How does an antibody hold a surface where charged side chains sit beside exposed hydrophobic ones, and loops offer little but backbone? It has to pair charges, cover nonpolar patches and replace the hydrogen bonds of displaced water, all at once. That is our problem on this GCN5-related N-acetyltransferase from Lachnoclostridium.

Here is the target: MNVRKAIIKDIDGIMKIIEEAKAFLKEQGIDQWQNGSPNNEIILNDIKKEQGYVFEENQEIIAYMALCYGEDESYHKVYDGEWQCPNSIYGTIHRTAISSSYRGKGIARRLFQAAEDLCVNQRMESIRIDTHPNNELMKHLIIREGYQPCGYILLQQDGTKRLVYEKKLI

And here is our starting antibody Fv: VH: QVQLQESGPGLVKPSQTLSLTCSFSGFSLSNSRIAMGWIRQPSGKGLEWLAHIYAYDYADYNPSLKSRLTISKDTSKNQVSLKITSVTAADTAVYFCARLDGDSDGFDSWGQGTLVTVSS VL: DIQMTQSTSSLSASVGDRVTITCRASQSVSNYLNWYQQKPGKAVKLLIYWASNLQSGVPSRFSGSGSGTDYTLTISSLQQEDFATYFCQQDYTLLWTFGQGTKLEIK

Backbone model:
């Protein structure tokens, strides 16, 4: 498996696994990504900002993430908890998706490891992620990777709750 | 060589607190993806997960038993402990300590278990 | 909670037989499924993780397969030392649950 920055020619492969992820969330009754987002425009913006990453196996895109360095406006107010490193320079993992054919094969662990390595190379002091409260699998995977629960945030777009997690890198 | 060994009281009276200790060697509980857990098996029955604790102090508990369980660790002694309050005959079981390994995502090392009987 | 069901509680077979043990989850667990072997007086042993990955040191006659809600452990040629109880376990949620176990008895 190889990790690299996403490029514009990857968009069809990325959107295929995004649509698979939307279907997976819908099957579980999780009201995340069911309002047309993420869409092509959002992924193209990730690519233009050089924040999108693809994971390849045998020249096939099997996973995607956005990795954002620096302050995230959504993370300013935390409820029922606090950030472990509230004044840190941090990276944030967004928009993770894994091909339906590759679930339960350790790809999530490799995704987290790649994100953490990239953050260390960029001298980030911590790494953050959020997930839907009903996404039992993602909550499990985040905890498995050593992320500490920090409470929840409310998304500015629609006021929906997301559980937030942080891992120290230094 | 990874080794895990449970120790416990053998016999506990109803309503008392059951205390278990797991001593481990061959690895350090400093890796953020390793956890130590407790799993029990009543005679002739299946396995029941009780609790686990990570190096970064996150602990989680079986929700049906959570009000009676406390897991703790002592990294200087390479030990993990479990307390179960207000025991009844239903708590009679073999108790296993097990390591959750971040590489295989399974309980890859287990102790041999210690029998605890709750009887008056 | 995700319930794990092993519909066969006991199975008899002879040395050399191909044996299959099944496990059904109450909802899809997307290959987040492990298999364990338990022998009397011995530590429990992880055999298979992520539905089909063989744990290091486990003989190649063991294999796992399945997807979604239905999973299978296969022993391709049963050996005397394979007499044991086998458990499946879901690793999809933080609330780990095990099947009831299947006891494999040698004829």
């Amino acid at each position: 498996m190889n990790v690299r920055k996403a490029i514009i020619k990857d968009i069809d492969g990325i959107m295929k696994i995004i649509e698979e992820a939307k279907a997976f969330l819908k099957e579980q009754g999780i009201d995340q990504w069911q309002n047309g987002s993420p869409n092509n425009e959002i992924i193209l913006n990730d690519i233009k900002k050089e924040q999108g990453y693809v994971f390849e196996e045998n020249q096939e895109i099997i996973a995607y993430m956005a990795l954002c360095y620096g302050e995230d406006e959504s993370y300013h107010k935390v409820y029922d908890g606090e950030w472990q490193c509230p004044n840190s320079i941090y990276g944030t993992i967004h928009r993770t998706a894994i091909s339906s054919s590759y679930r339960g094969k350790g790809i999530a662990r490799r995704l987290f490891q790649a994100a953490e390595d990239l953050c260390v190379n960029q001298r980030m002091e911590s790494i953050r992620i959020d997930t839907h409260p009903n996404n039992e699998l993602m909550k499990h995977l985040i905890i498995r990777e050593g992320y500490q629960p920090c409470g929840y945030i409310l998304l500015q777009q629609d006021g929906t709750k997301r559980l937030v997690y942080e891992k120290k890198l230094i | 060589q990874v080794q895990l060994q449970e120790s416990g009281p053998g016999l506990v009276k109803p309503s008392q607190t059951l205390s278990l200790t797991c001593s481990f060697s061959g690895f350090s509980l400093s890796n953020s993806r390793i956890a130590m857990g407790w799993i029990r098996q009543p005679s002739g029955k299946g396995l029941e997960w009780l609790a686990h604790i990570y190096a970064y102090d996150y602990a989680d508990y079986n929700p049906s038993l959570k009000s009676r369980l406390t897991i703790s660790k002592d990294t200087s002694k390479n030990q993990v402990s479990l307390k179960i309050t207000s025991v009844t005959a239903a708590d009679t079981a073999v108790y296993f300590c097990a390591r959750l390994d971040g590489d295989s995502d399974g309980f890859d090392s287990w102790g041999q278990g210690t029998l605890v009987t709750v009887s008056s | 909670d995700i319930q794990m069901t092993q519909s066969t509680s006991s199975l008899s077979a002879s040395v050399g037989d191909r044996v299959t043990i099944t496990c059904r989850a109450s909802q899809s667990v997307s290959n987040y499924l492990n298999w364990y072997q338990q022998k009397p007086g011995k530590a429990v042993k992880l055999l298979i993780y992520w539905a089909s990955n063989l744990q290091s040191g486990v003989p190649s006659r063991f294999s796992g397969s399945g997807s979604g809600t239905d999973y299978t452990l296969t022993i391709s040629s049963l050996q005397q030392e394979d007499f044991a109880t086998y458990f499946c376990q879901q690793d999809y949620t933080l609330l780990w649950t095990f099947g009831q176990g299947t006891k494999l008895e040698i004829k």

Binder residues carry HC or LC, for heavy or light chain, and all others belong to the target. Numbering runs sequentially along each chain. Every structure and every effect on binding here is a computer model's judgment, with nothing measured.

## Round 1: LC 30 and 92

We begin with LC S30G and LC Y92F, and predicted binding is weaker. LC Ser30 only grazes the target, as does its replacement. LC Tyr92 rests against Phe24 and Leu137 and hydrogen-bonds to Gln28. Phenylalanine keeps the packing but has no hydroxyl for that bond. Either this or glycine's flexibility could contribute, and the start remains our baseline.

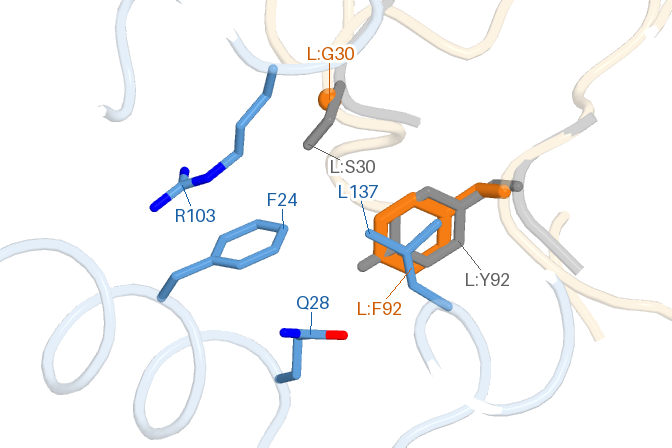
LC Y92F and LC S30G near Phe24, Gln28, Arg103 and Leu137, with old side chains gray, new ones orange and target residues blue. Each close-up shows one of several predicted models, with close polar atoms joined by dashes; the text follows the consensus of the predictions, so the two can differ.

## Round 2: both CDR3 loops

HC L100F with LC T93Q gives a large predicted loss. In the baseline, HC Leu100 lies against Arg144, while LC Thr93 skims Glu136 and His140. Larger side chains may crowd this helix, but the model cannot place the variant reliably, so that is a guess.

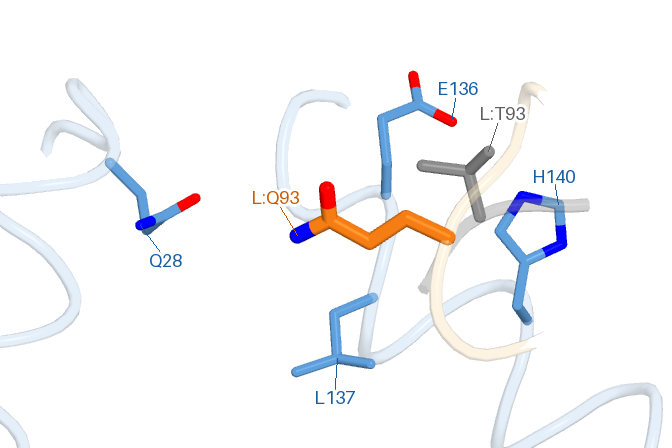
LC T93Q, with Gln28, Glu136, Leu137 and His140.

## Round 3: LC 32 and 93

With LC Y32V and LC T93N, the modelled interface deteriorates sharply. LC Tyr32 spans Gly104, Leu137 and Leu141, linking a target loop to a helix. The shorter valine meets His140 instead, and LC Asn93 settles against Glu136. Neighbours rearrange too: LC Trp50 trades Gly106 for the two leucines, and LC Trp96 loses His140. Removing the bridging ring plausibly unsettles this patch, though the mutations aren't separated.

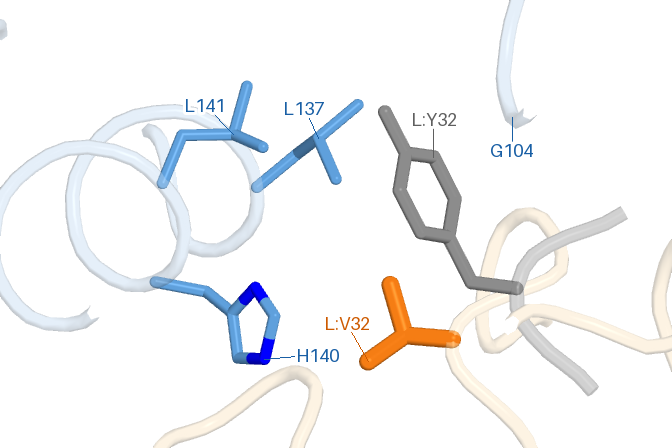
LC Y32V among Gly104, Leu137, His140 and Leu141.

## Round 4: HC 56 and LC 32

Next come HC Y56N and LC Y32A, and predicted binding is much weaker. HC Tyr56 normally lies along Gly146, Tyr147 and Gln148, hydrogen-bonding to the backbone of Ile143 and Tyr147. Asparagine probably lacks that reach, just as alanine would struggle to fill the space of LC Tyr32. There is no dependable structure to check.

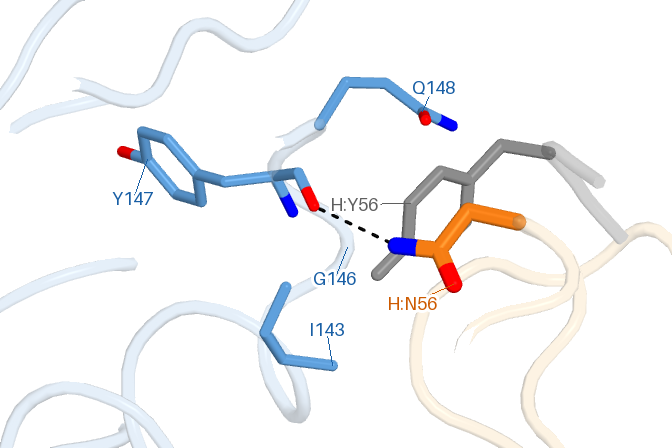
HC Y56N beside Ile143, Gly146, Tyr147 and Gln148.

## Round 5: HC 54 and LC 92

Pairing HC Y54K with LC Y92R brings a steep predicted loss, and the binding geometry becomes uncertain. Both tyrosines cover nonpolar surface in the baseline: Ile143 for HC Tyr54, and Phe24 and Leu137 for LC Tyr92. Charges are costly to bury, so lysine and arginine may suit these patches poorly.

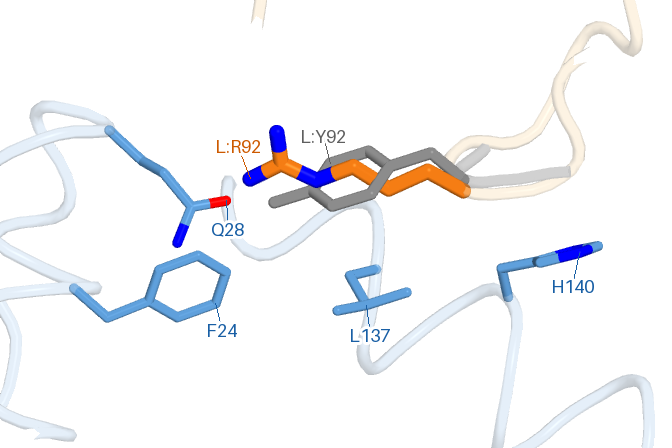
LC Y92R laid onto the baseline pose, near Phe24, Gln28, Leu137 and His140.

## Round 6: HC 32 and LC 92

Now take HC S32K and LC Y92F: the modelled interface improves. HC Ser32 hydrogen-bonds to Lys167, whereas the lysine only brushes Arg144, Gly146, Lys167 and Lys168. LC Phe92 stays on Phe24 and Leu137 without the Gln28 bond. These contacts don't explain the gain, but they suggest that this bond, also lost in round 1, is dispensable. Both mutations enter the baseline.

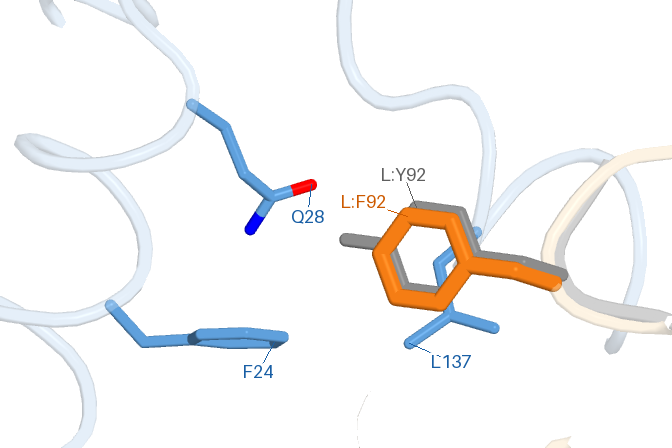
LC Y92F with Phe24, Gln28 and Leu137.

## Round 7: HC 33 and LC 32

HC R33W and LC Y32M make predicted binding far weaker. HC Arg33 forms a salt bridge with Glu145, despite sitting near the like-charged Arg109. Tryptophan would remove the repulsion but also the bridge, while methionine lacks the flat face of LC Tyr32. With no trustworthy placement of the variant, either could be responsible.

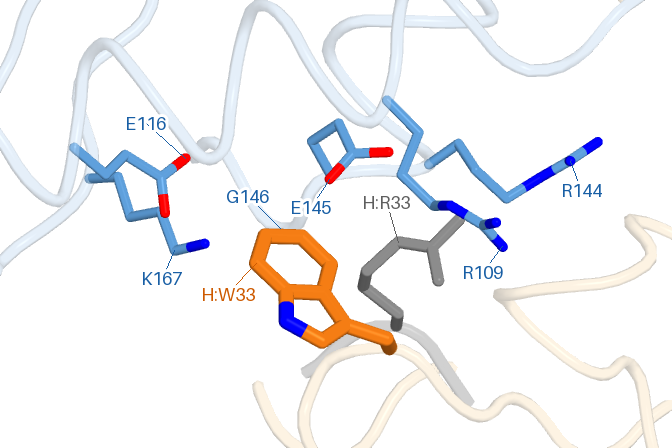
HC R33W laid onto the baseline pose, with Arg109, Arg144, Glu145 and Lys167.

## Round 8: HC 54 and LC 30

Two glycines, HC Y54G and LC S30G, produce a large predicted loss. The first strips away a ring that now rests on Ile143 and Arg144, and the second trims a side chain that hardly meets the target. Both could loosen their loops, although the model leaves the new arrangement unresolved.

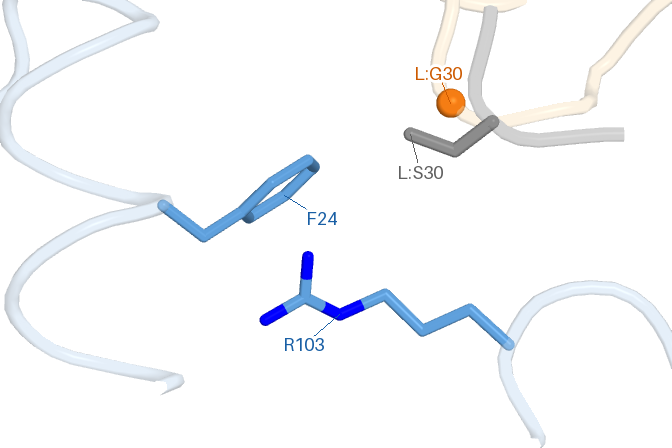
LC S30G near Phe24 and Arg103.

## Round 9: HC 58 and 100

With HC Y58F and HC L100I, the modelled interface deteriorates severely, and no convincing pose emerges. HC Tyr58 covers Ile143 and Pro149, and HC Leu100 touches Arg144. We have only removed a hydroxyl and moved a branch point. Precise shape may matter here, but the baseline contacts don't account for so large an effect.

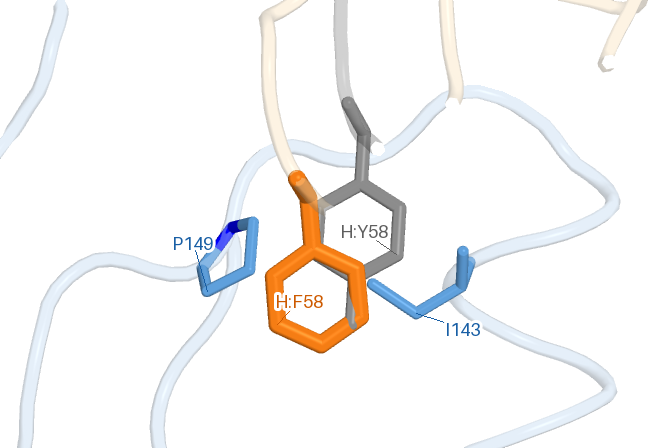
HC Y58F beside Ile143 and Pro149.

## Round 10: HC 54 and 58

For HC Y54F plus HC Y58I, predicted binding is much weaker. These two tyrosines flank Ile143, and one loses its hydroxyl while the other loses its ring. The variant's geometry is in doubt, but hydrophobicity alone appears insufficient for this pair.

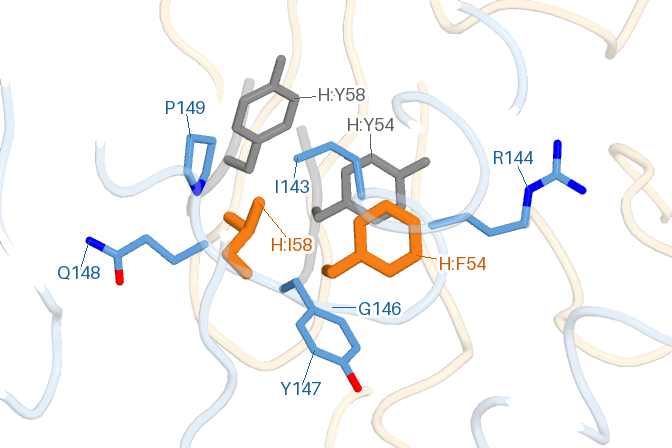
HC Y58I and HC Y54F around Ile143, Arg144 and Pro149.

## Round 11: HC 32 and LC 31

HC K32D and LC N31A give a predicted loss. HC Asp32 remains peripheral, with no salt bridge to nearby Lys167. LC Asn31 hydrogen-bonds to the Arg103 backbone and sits against Gly104, whereas alanine hardly reaches either. The backbone bond from HC Asp103 to Arg109 also disappears. Those missing bonds offer a plausible explanation.

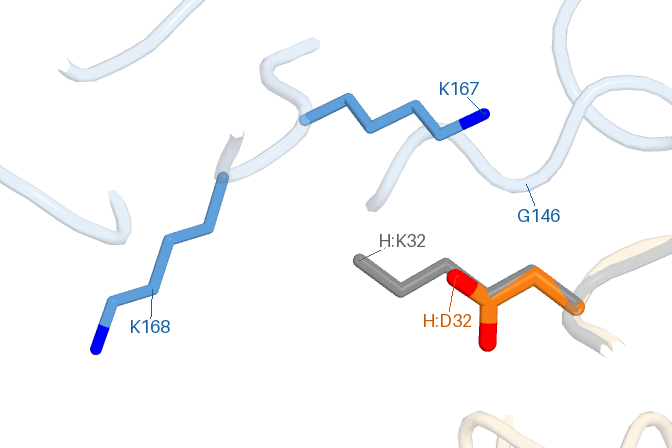
HC K32D near Gly146, Lys167 and Lys168.

## Round 12: LC 32 and 93 revisited

Under LC Y32D and LC T93N, the modelled interface deteriorates. The aspartate gives up Leu137 and Leu141 but hydrogen-bonds to the backbone of Lys105 and Gly106, and LC Asn93 adds a backbone hydrogen bond with Lys105. The binder shifts, and HC Tyr56 loses its Ile143 bond. The new polar contacts apparently fail to repay what is lost.

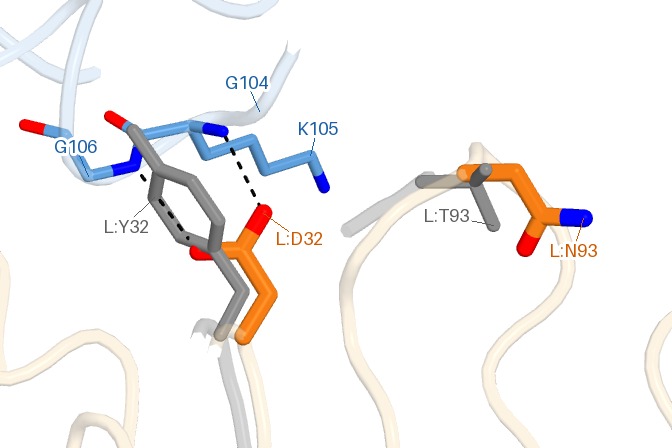
LC Y32D and LC T93N by Gly104, Lys105 and Gly106, with the old binder laid onto the new pose.

## Round 13: LC 92 and 94

Combining LC F92Y with LC L94G yields a predicted gain. The restored tyrosine recovers its Gln28 bond and keeps Leu137, though it no longer packs against Phe24. LC Gly94 exchanges leucine's packing on His140 and Ile143 for a backbone hydrogen bond to His140. Glycine may let the loop approach more comfortably, but we can't assign individual credit. Both mutations carry forward.

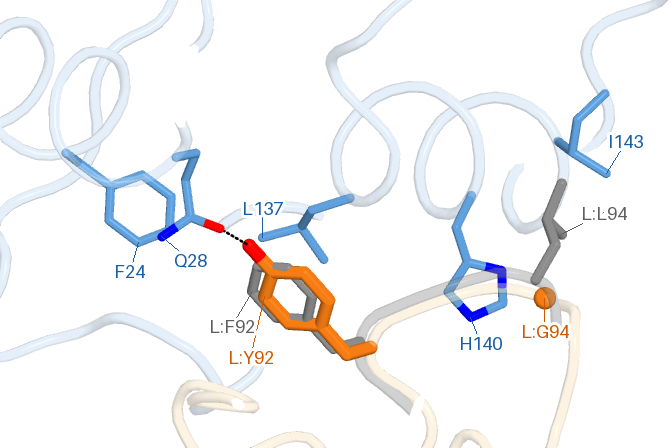
LC F92Y and LC L94G with Phe24, Gln28, Leu137, His140 and Ile143.

## Round 14: HC 101 and LC 96

With HC D101S and LC W96Y, predicted binding is stronger. HC Ser101 keeps aspartate's backbone hydrogen bond to Arg144, and LC Tyr96 lies against His140 as tryptophan does. HC Asp105 loses its packing on Arg144 but retains the salt bridge. A neutral serine may be cheaper to bury, though the contacts give no clear reason. Both mutations join the baseline.

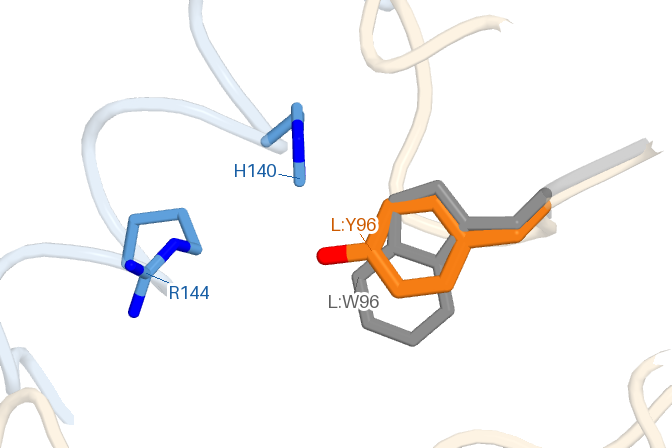
LC W96Y beside His140 and Arg144.

## What the predictions favor

The best design overall carries HC S32K, HC D101S, LC L94G and LC W96Y. Its interface is confidently modelled, and its predicted binding is far stronger than the start's.

Here is its sequence: VH: QVQLQESGPGLVKPSQTLSLTCSFSGFSLSNKRIAMGWIRQPSGKGLEWLAHIYAYDYADYNPSLKSRLTISKDTSKNQVSLKITSVTAADTAVYFCARLSGDSDGFDSWGQGTLVTVSS VL: DIQMTQSTSSLSASVGDRVTITCRASQSVSNYLNWYQQKPGKAVKLLIYWASNLQSGVPSRFSGSGSGTDYTLTISSLQQEDFATYFCQQDYTGLYTFGQGTKLEIK

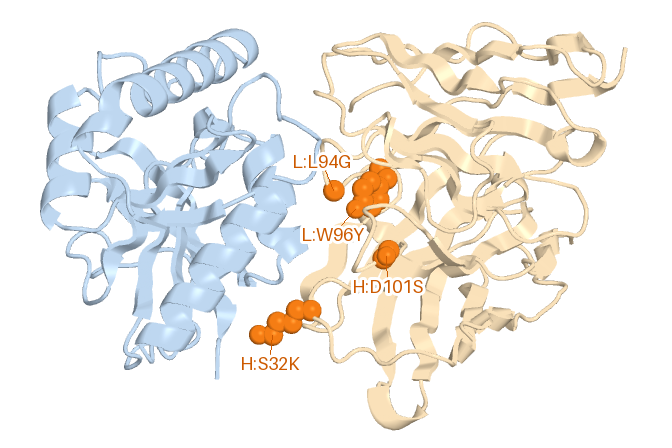
The final complex, with the target pale blue, the binder pale orange and side chains that differ from the start as orange spheres.

So what does this target want? Since the mutations come in pairs, preferences at single positions remain inferences. The predictions favor tyrosines at HC 54, 56 and 58, covering Ile143 and the stretch through Pro149, and at LC 32, bridging Gly104 to Leu137 and Leu141. LC 92 suits an aromatic ring against Leu137, with or without a hydroxyl.

Around those rings, the favored design pairs HC Arg33 with Glu145 and surrounds Arg144 with HC Leu100, HC Ser101 and HC Asp105. It meets His140 with LC Asp91, LC Gly94 and LC Tyr96, and holds the loop from Arg103 to Gly106 with LC Asn31 and LC Trp50. Lysine is accommodated at the edge, at HC 32.

The predictions argue against replacing the contact tyrosines with small, aliphatic or charged residues, and against giving up the Glu145 salt bridge or the Arg103 backbone bond. At HC 54, 58 and 100, they counsel caution even with conservative mutations.